# Molecular recognition of a pullulanase by a helical minibinder

The target is pullulanase from Bacillaceae, possibly a single domain of it.

Target sequence: MNITEYTVEQIKDPTGILQGDRFEFFLTIEWDEEDELAAEENLQLKVLFYIDEKESKILDYHFYNSLDNKYLDFGLEDEELLELNTFCNKHYMEQEVEE

Starting binder sequence: NNSESERSRRRRDRARERRILIAIAIIYVIIRLIQKYRRKGLSNEEIIEKVLELMPFILEHPDAYIDLAEEQQ

Every structure and every binding outcome described here was computed from modeled complexes of target and binder; none was measured.

## The start of helix 3 and the binder's N-terminal end

Following Asp63Arg, near the start of the binder's helix 3, the binder–target complex was predicted to show impaired binding, and the starting design stayed the current lead. Asp63 had rested against the target's Leu48, with the like charges of target Glu24 and Asp60 close by. Arginine should have suited those acids, yet the model gave it no reliable placement. Its much greater size may have been the obstacle, though the contacts cannot confirm this.

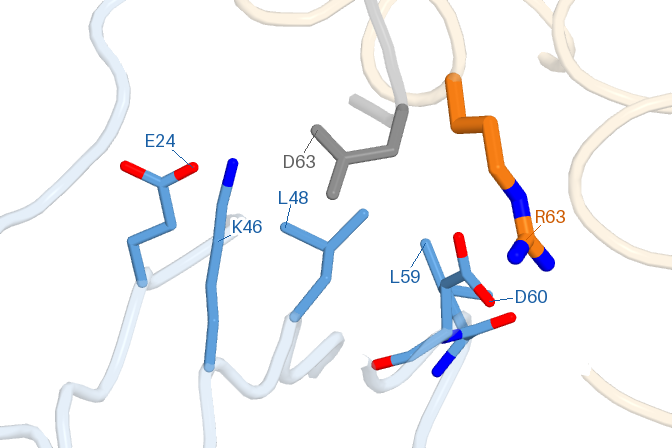
Close-up of Asp63Arg laid onto the earlier design's pose, with the old side chain gray, the new one orange, and the target's Glu24, Lys46, Leu48, Leu59 and Asp60 blue. The close-ups each come from a single predicted structure, whose polar contacts are dashed; the text goes by what most predictions agree on, which may be fewer bonds.

With Ser3Gly, in the loop ahead of helix 1, the binder was predicted to grip the target about the same, and the current lead was kept. Neither residue held a steady contact with the target. Elsewhere, the binder's Arg7 gained backbone hydrogen bonds with the backbones of target Glu34 and Glu36, and Arg9 gained a salt bridge with Asp35, while Asp63 lost Leu48. The swap probably mattered little because the side chain it removed had not been in use.

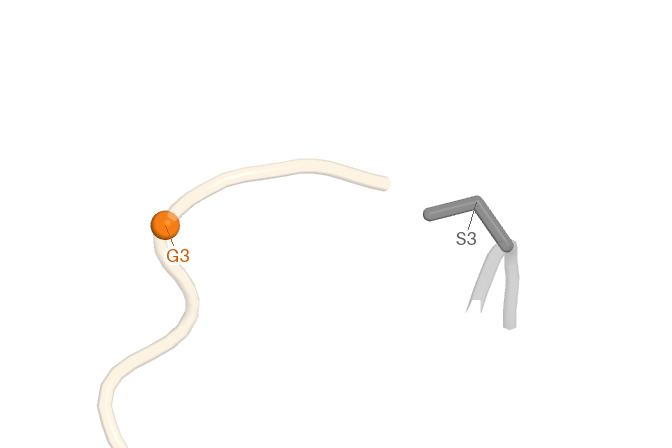
Close-up of Ser3Gly, with the old binder laid onto the new pose and no target residue close enough to be drawn.

There was reason to expect that Arg7Lys, early in helix 1, would make binding to the target neither stronger nor weaker, so the variant was not carried forward. Arg7 had lain against the target's Glu77; Lys7 had no steady partner. Both side chains are positively charged, which may be why the predicted cost was negligible.

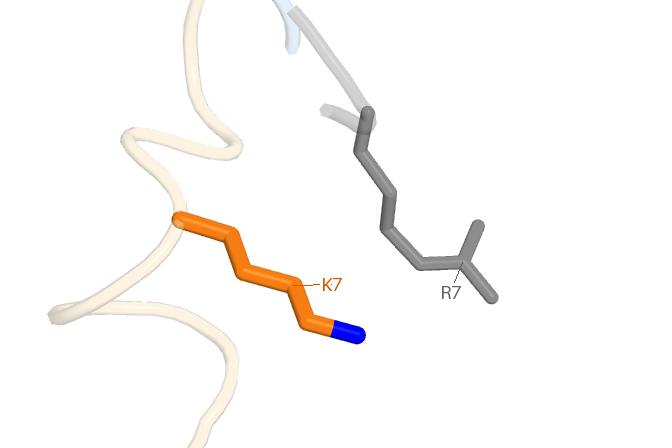
Close-up of Arg7Lys, with the old binder laid onto the new pose and no target residue close enough to be drawn.

## The target's Pro14–Thr15 loop and the surfaces beside it

Bearing the Leu54Val substitution in helix 2, the binder was predicted to bind the target with unchanged strength, and the current lead stood. Leu54 had covered the target's Pro14 and Thr15, and the smaller valine still touched both. Binder Arg9 also gained a hydrogen bond from its backbone to Glu36, and Arg32 came to rest on Ile17. Valine, being apolar too, seems to have preserved the essential character of the contact.

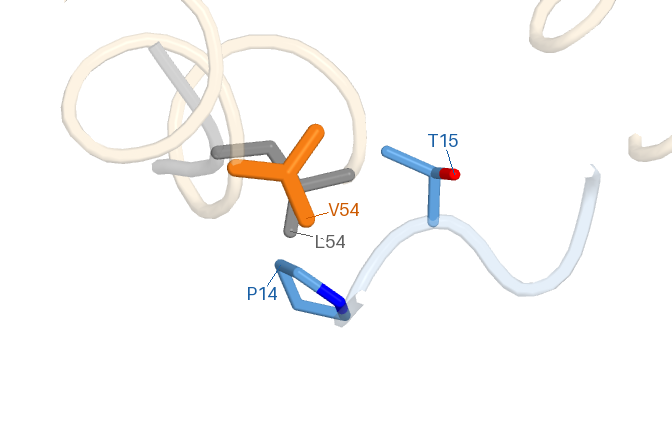
Close-up of Leu54Val beside the target's Pro14 and Thr15.

Following Asp63Asn, at the position already tried as arginine, the binder–target complex was predicted to show unchanged binding, and the lead did not change. Asn63 kept the contact with Leu48 and added a hydrogen bond to Asp60. The pose shifted, and Arg9 gained a salt bridge with Asp35, a backbone hydrogen bond to Glu36 and contact with Leu37. Asparagine is close to aspartate in size, which may be why it was accommodated when arginine was not; losing the negative charge brought no predicted gain.

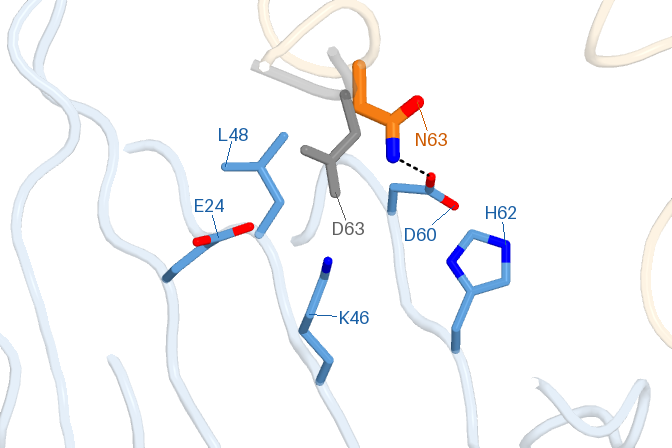
Close-up of Asp63Asn with the target's Glu24, Lys46, Leu48, Asp60 and His62.

With Val29Tyr, in helix 1, the binder was predicted to grip the target about the same, and the current lead was retained. Val29 had touched only the target's Ile17. Tyr29 kept that contact, reached Leu18, and made hydrogen bonds to Asp13 and Thr15. The pose moved, however: binder Ile58 lost Thr15, Tyr65 lost its hydrogen bond to Asp13, and Arg9 gained the same three contacts seen with Asp63Asn. The new tyrosine's gains may have been offset by losses at its neighbors.

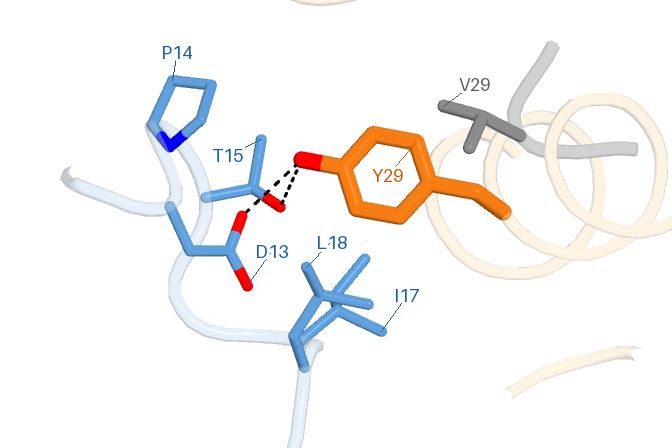
Close-up of Val29Tyr with the target's Asp13, Pro14, Thr15, Ile17 and Leu18.

## Helix 3 and the loop before it

There was reason to expect that Ala64Asp, in helix 3, would make binding to the target weaker, and the variant was set aside. Ala64 had made a hydrogen bond from its backbone to the target's Arg22. The aspartate variant had no dependable modeled pose, so the fate of that bond is unknown. One plausible reason is that a larger, charged side chain did not suit a place held by a small, apolar one.

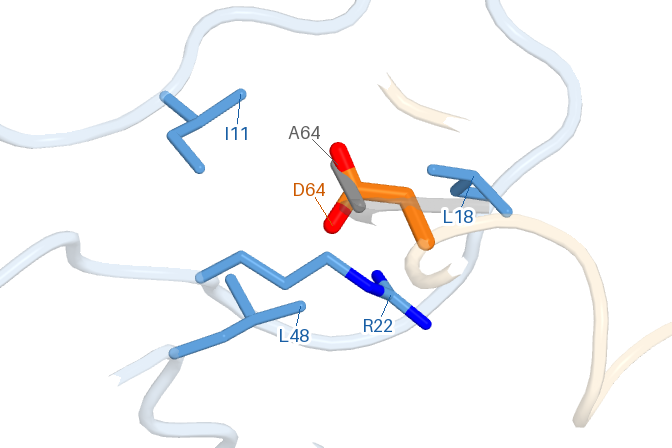
Close-up of Ala64Asp with the target's Ile11, Leu18, Arg22 and Leu48.

Bearing the Tyr65Val substitution, the binder was predicted to bind the target less strongly, and the current lead remained in place. Tyr65, also in helix 3, had spread against the target's Thr15 and Leu18 and made a hydrogen bond to Asp13. Valine has neither an aromatic ring nor a hydroxyl group, and the complex could not be modeled with confidence. The lost ring, the lost hydroxyl or both may have been responsible.

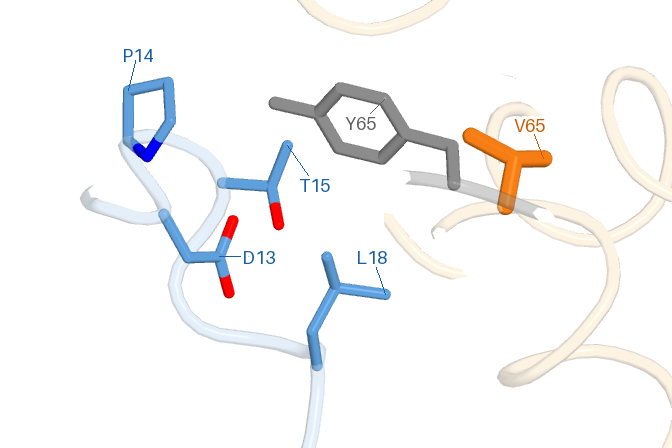
Close-up of Tyr65Val with the target's Asp13, Pro14, Thr15 and Leu18.

Following His61Asp, in the loop between helices 2 and 3, the binder–target complex was predicted to show impaired binding, and the lead was unchanged. His61 had rested on the target's Ile11. No trustworthy position was found for the variant. A small, charged aspartate is a poor partner for an apolar isoleucine, which may account for the result.

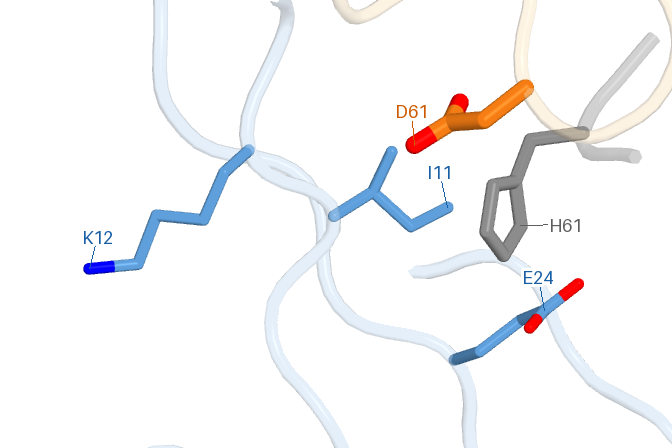
Close-up of His61Asp laid onto the earlier design's pose, with the target's Ile11, Lys12 and Glu24.

## Helix 2 against Pro14, and the face of helix 1

With Leu54Met, the binder was predicted to grip the target about the same, and the variant was not adopted. Methionine, like leucine and valine before it, covered the target's Pro14 and Thr15. The only other gain was a hydrogen bond from Arg9's backbone to Glu36. A flexible apolar chain appears to serve here as well as a branched one.

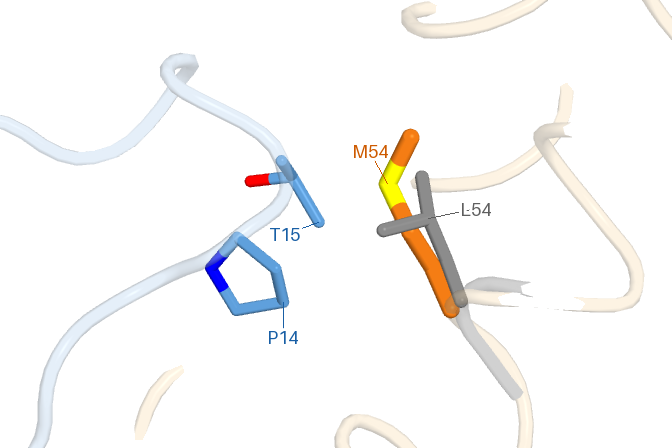
Close-up of Leu54Met beside the target's Pro14 and Thr15.

There was reason to expect that Leu54Phe would make binding to the target neither stronger nor weaker, and the current lead was kept. The aromatic ring met the same Pro14 and Thr15. Arg7 gained a backbone-to-backbone hydrogen bond with Glu36, and Arg9 gained a salt bridge with Asp35 and a backbone hydrogen bond to Glu36, while Asp63 lost Leu48. The extra bulk brought no new target residue into contact at position 54, consistent with the flat prediction.

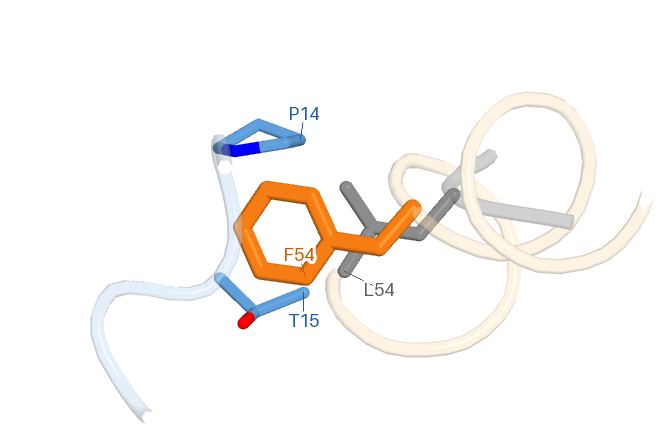
Close-up of Leu54Phe beside the target's Pro14 and Thr15.

Bearing the Ala15Lys substitution in helix 1, the binder was predicted to bind the target with unchanged strength, and it did not become the lead. Ala15 had only grazed the target's Asp73, and Lys15 held no steady contact, despite a charge opposite to that of Asp73. Nearby, Arg12 gained a salt bridge with Asp60 and a side-chain hydrogen bond to the backbone of Tyr61; Asp67 gained a salt bridge with Lys57, and Asp63 lost Leu48. These polar gains came with no predicted benefit, and the contacts do not show why.

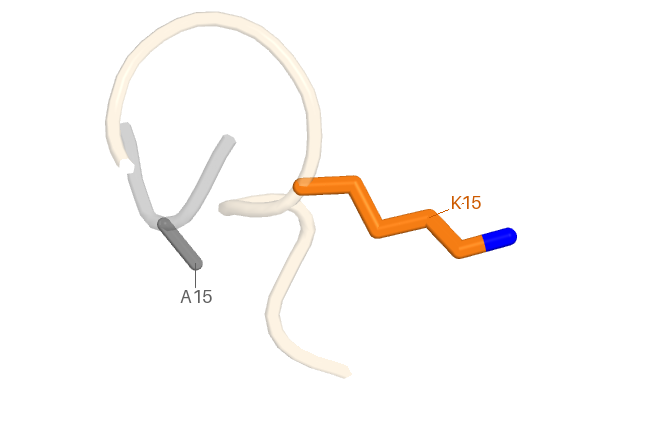
Close-up of Ala15Lys, with the old binder laid onto the new pose and no target residue close enough to be drawn.

Following Leu54Gly, the binder–target complex was predicted to show impaired binding, and the starting design continued as the current lead. Glycine has no side chain to cover Pro14 and Thr15, and the model could not settle on a pose. Since valine, methionine and phenylalanine had all been tolerated, the likeliest requirement is an apolar side chain of some size, rather than leucine in particular.

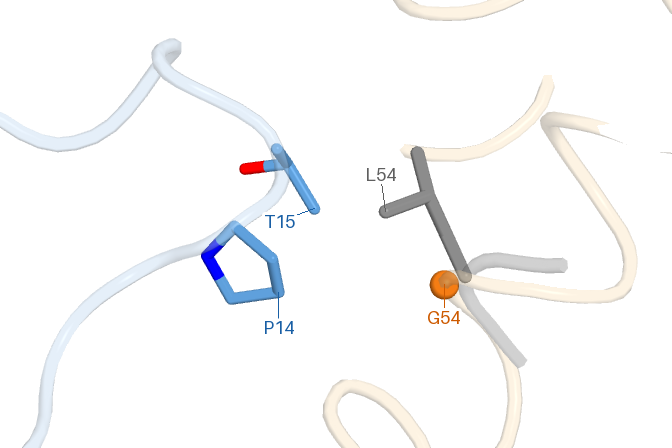
Close-up of Leu54Gly beside the target's Pro14 and Thr15.

With Lys36Asn, near the end of helix 1, the binder was predicted to grip the target about the same, and the variant was not carried forward. Lys36 had used its side chain for a hydrogen bond to the backbone of Thr15; the shorter asparagine made no steady contact. Arg14 gained a salt bridge with Asp60, and Arg32 and Leu33 came to rest on Ile17 as Val29 left it. Those exchanges may have balanced the lost hydrogen bond.

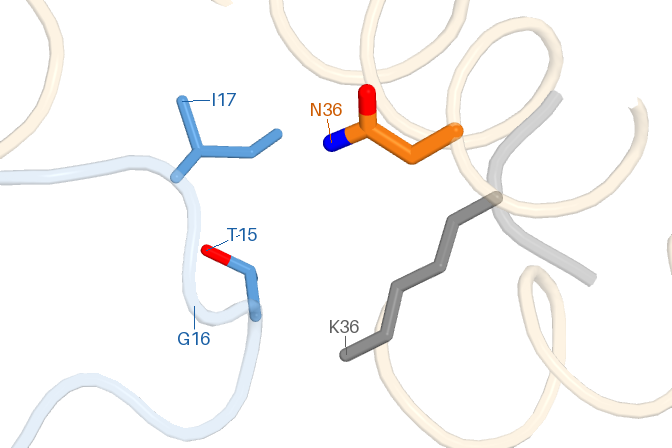
Close-up of Lys36Asn with the target's Thr15, Gly16 and Ile17.

## Helix 1 beside Tyr61 and Phe74

There was reason to expect that Arg11Trp, in helix 1, would make binding to the target stronger, and this variant became the current lead. Arg11 had held no steady contact. Trp11 lay against the target's Tyr61, His62, Asp73 and Phe74, while binder Arg7 gained contact with Glu36, Leu37 and Phe74. His61 lost its contact with Ile11. A large aromatic side chain suits a surface containing Tyr61 and Phe74, which probably explains the predicted gain.

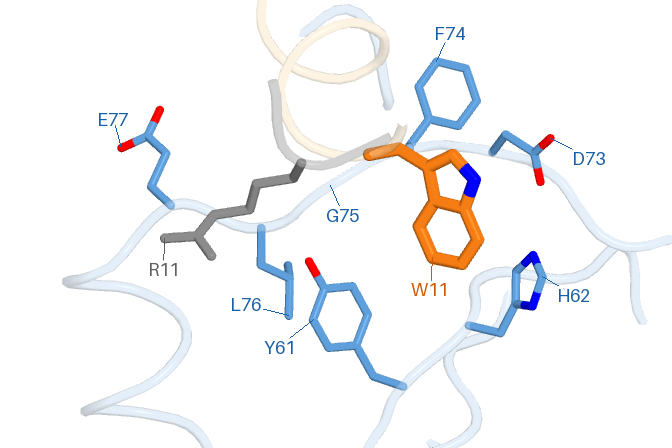
Close-up of Arg11Trp with the target's Tyr61, His62, Asp73, Phe74, Gly75, Leu76 and Glu77.

Bearing the Leu68Phe substitution in helix 3, the binder was predicted to bind the target with unchanged strength, and the Trp11 design stayed in the lead. Leu68 had touched the target's Leu18; Phe68 touched both Ile17 and Leu18. Arg10 gained a side-chain hydrogen bond to the backbone of Leu76, Trp11 gained one to Asp73, and His61 regained Ile11, but Tyr65 lost its hydrogen bond to Asp13. Leucine may already have met this apolar patch's needs.

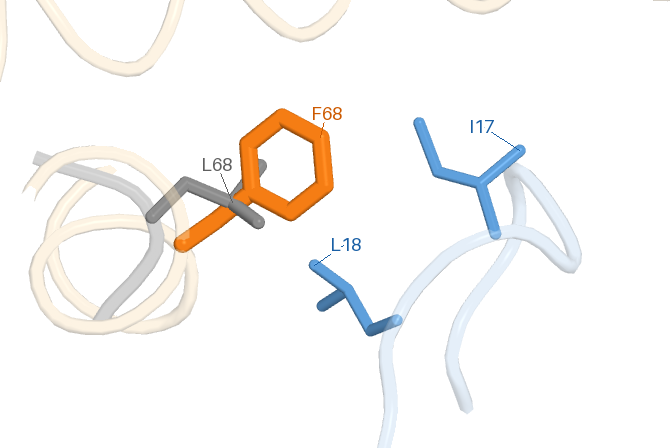
Close-up of Leu68Phe beside the target's Ile17 and Leu18.

Following Leu33Ile, in helix 1, the binder–target complex was predicted to show unchanged binding, and the current lead was kept. Both residues rested on the target's Thr15, and Trp11 gained a hydrogen bond to Asp73. The two side chains are equal in size and both apolar, so the flat result is unsurprising.

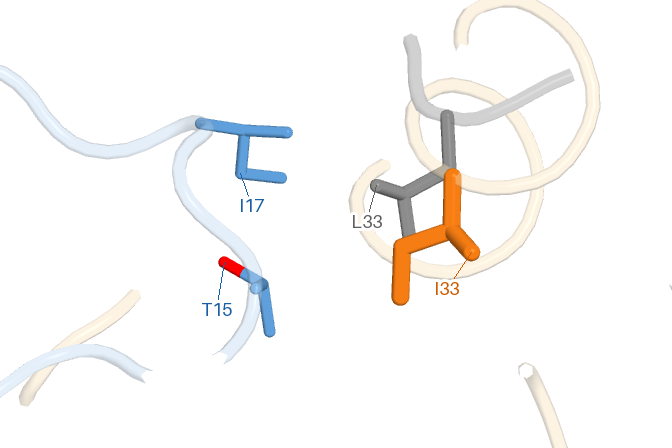
Close-up of Leu33Ile with the target's Thr15 and Ile17.

## Helix 3 over Tyr50 and Leu59, and helix 2 at Pro14

With Asp67Pro, in helix 3, the binder was predicted to grip the target better, and it became the current lead. Asp67 had formed a salt bridge with the target's Lys57. Pro67 gave that up and lay against Tyr50 and Leu59. The changes elsewhere were the same four that had accompanied Leu68Phe, where no gain was predicted. The new apolar contact is therefore the likelier source of the improvement.

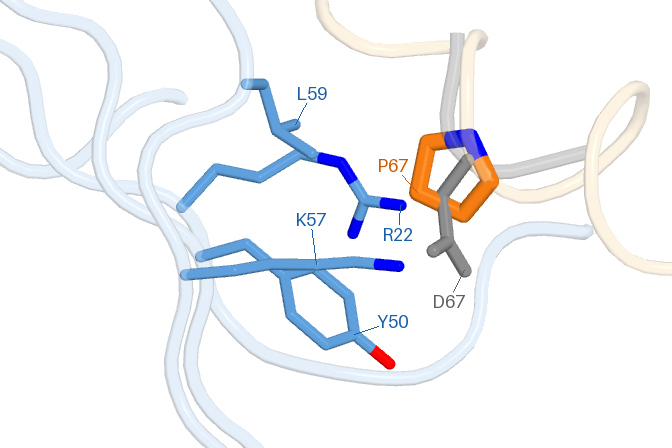
Close-up of Asp67Pro with the target's Arg22, Tyr50, Lys57 and Leu59.

There was reason to expect that Phe57Trp, in helix 2, would make binding to the target weaker, and the Pro67 design remained the lead. Phe57 had rested on the target's Pro14; Trp57 kept that contact and added Ile11. Leu54 gained Thr15 and Tyr65 regained its hydrogen bond to Asp13, while His61 lost Ile11. These contacts do not explain the decline, although the larger ring may have been too bulky for the site.

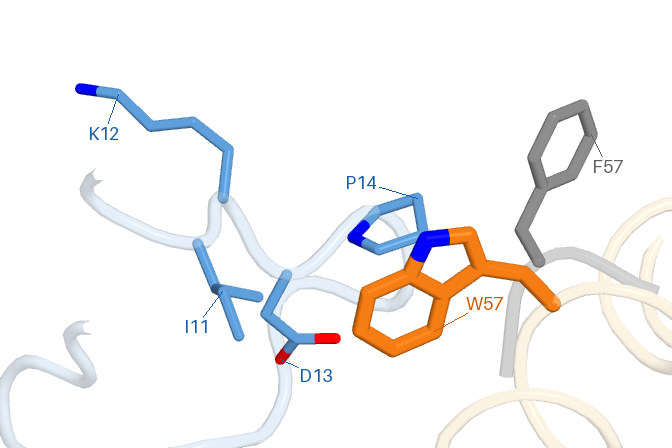
Close-up of Phe57Trp with the target's Ile11, Lys12, Asp13 and Pro14.

The best design overall was the one carrying Arg11Trp and Asp67Pro together, predicted to bind far more strongly than the starting design.

Final binder sequence: NNSESERSRRWRDRARERRILIAIAIIYVIIRLIQKYRRKGLSNEEIIEKVLELMPFILEHPDAYIPLAEEQQ

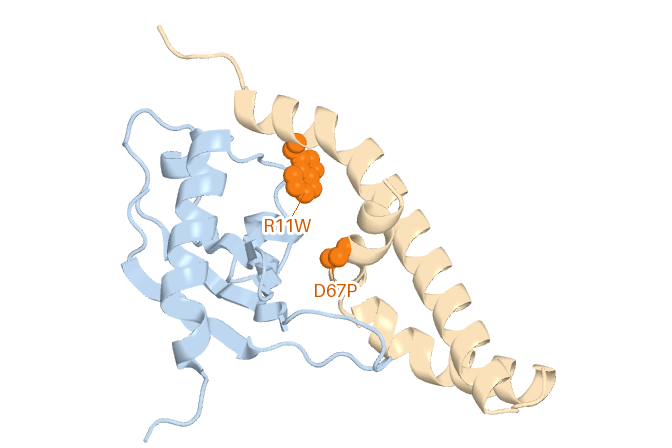
The whole final complex, with the target pale blue, the binder pale orange, and the side chains that differ from the start, Trp11 and Pro67, as orange spheres.

## What this target wants from a binder

The predictions favor apolar and aromatic side chains where the target offers matching surface. Position 11 is best filled by tryptophan, against Tyr61, His62, Asp73 and Phe74. Position 67 favors proline, against Tyr50 and Leu59, even at the cost of a salt bridge with Lys57; in the final model, Glu70 makes one instead.

Around Pro14 and Thr15, position 54 needs an apolar side chain but is not particular about its shape; glycine should be avoided. Phenylalanine is preferred to tryptophan at position 57. Tyrosine should stay at position 65, probably for its ring, since its hydrogen bond to Asp13 was absent from the final model. Leucine and isoleucine serve equally at position 33, as do leucine and phenylalanine at position 68.

Near the start of helix 3, the predictions favor small residues: aspartate or asparagine at position 63, not arginine, and alanine at position 64, not aspartate. Histidine is preferred to aspartate at position 61, though its contact with Ile11 came and went.

Arginines on helix 1 suit the target's acidic stretch. In the final model, Arg7 forms salt bridges with Asp35 and Glu80, and Arg18 forms one with Asp60. Lysine was tolerated at position 7, but only in the starting design, where Arg7 had fewer contacts. Added polar contacts alone are a weak guide: several variants gained them with no predicted benefit.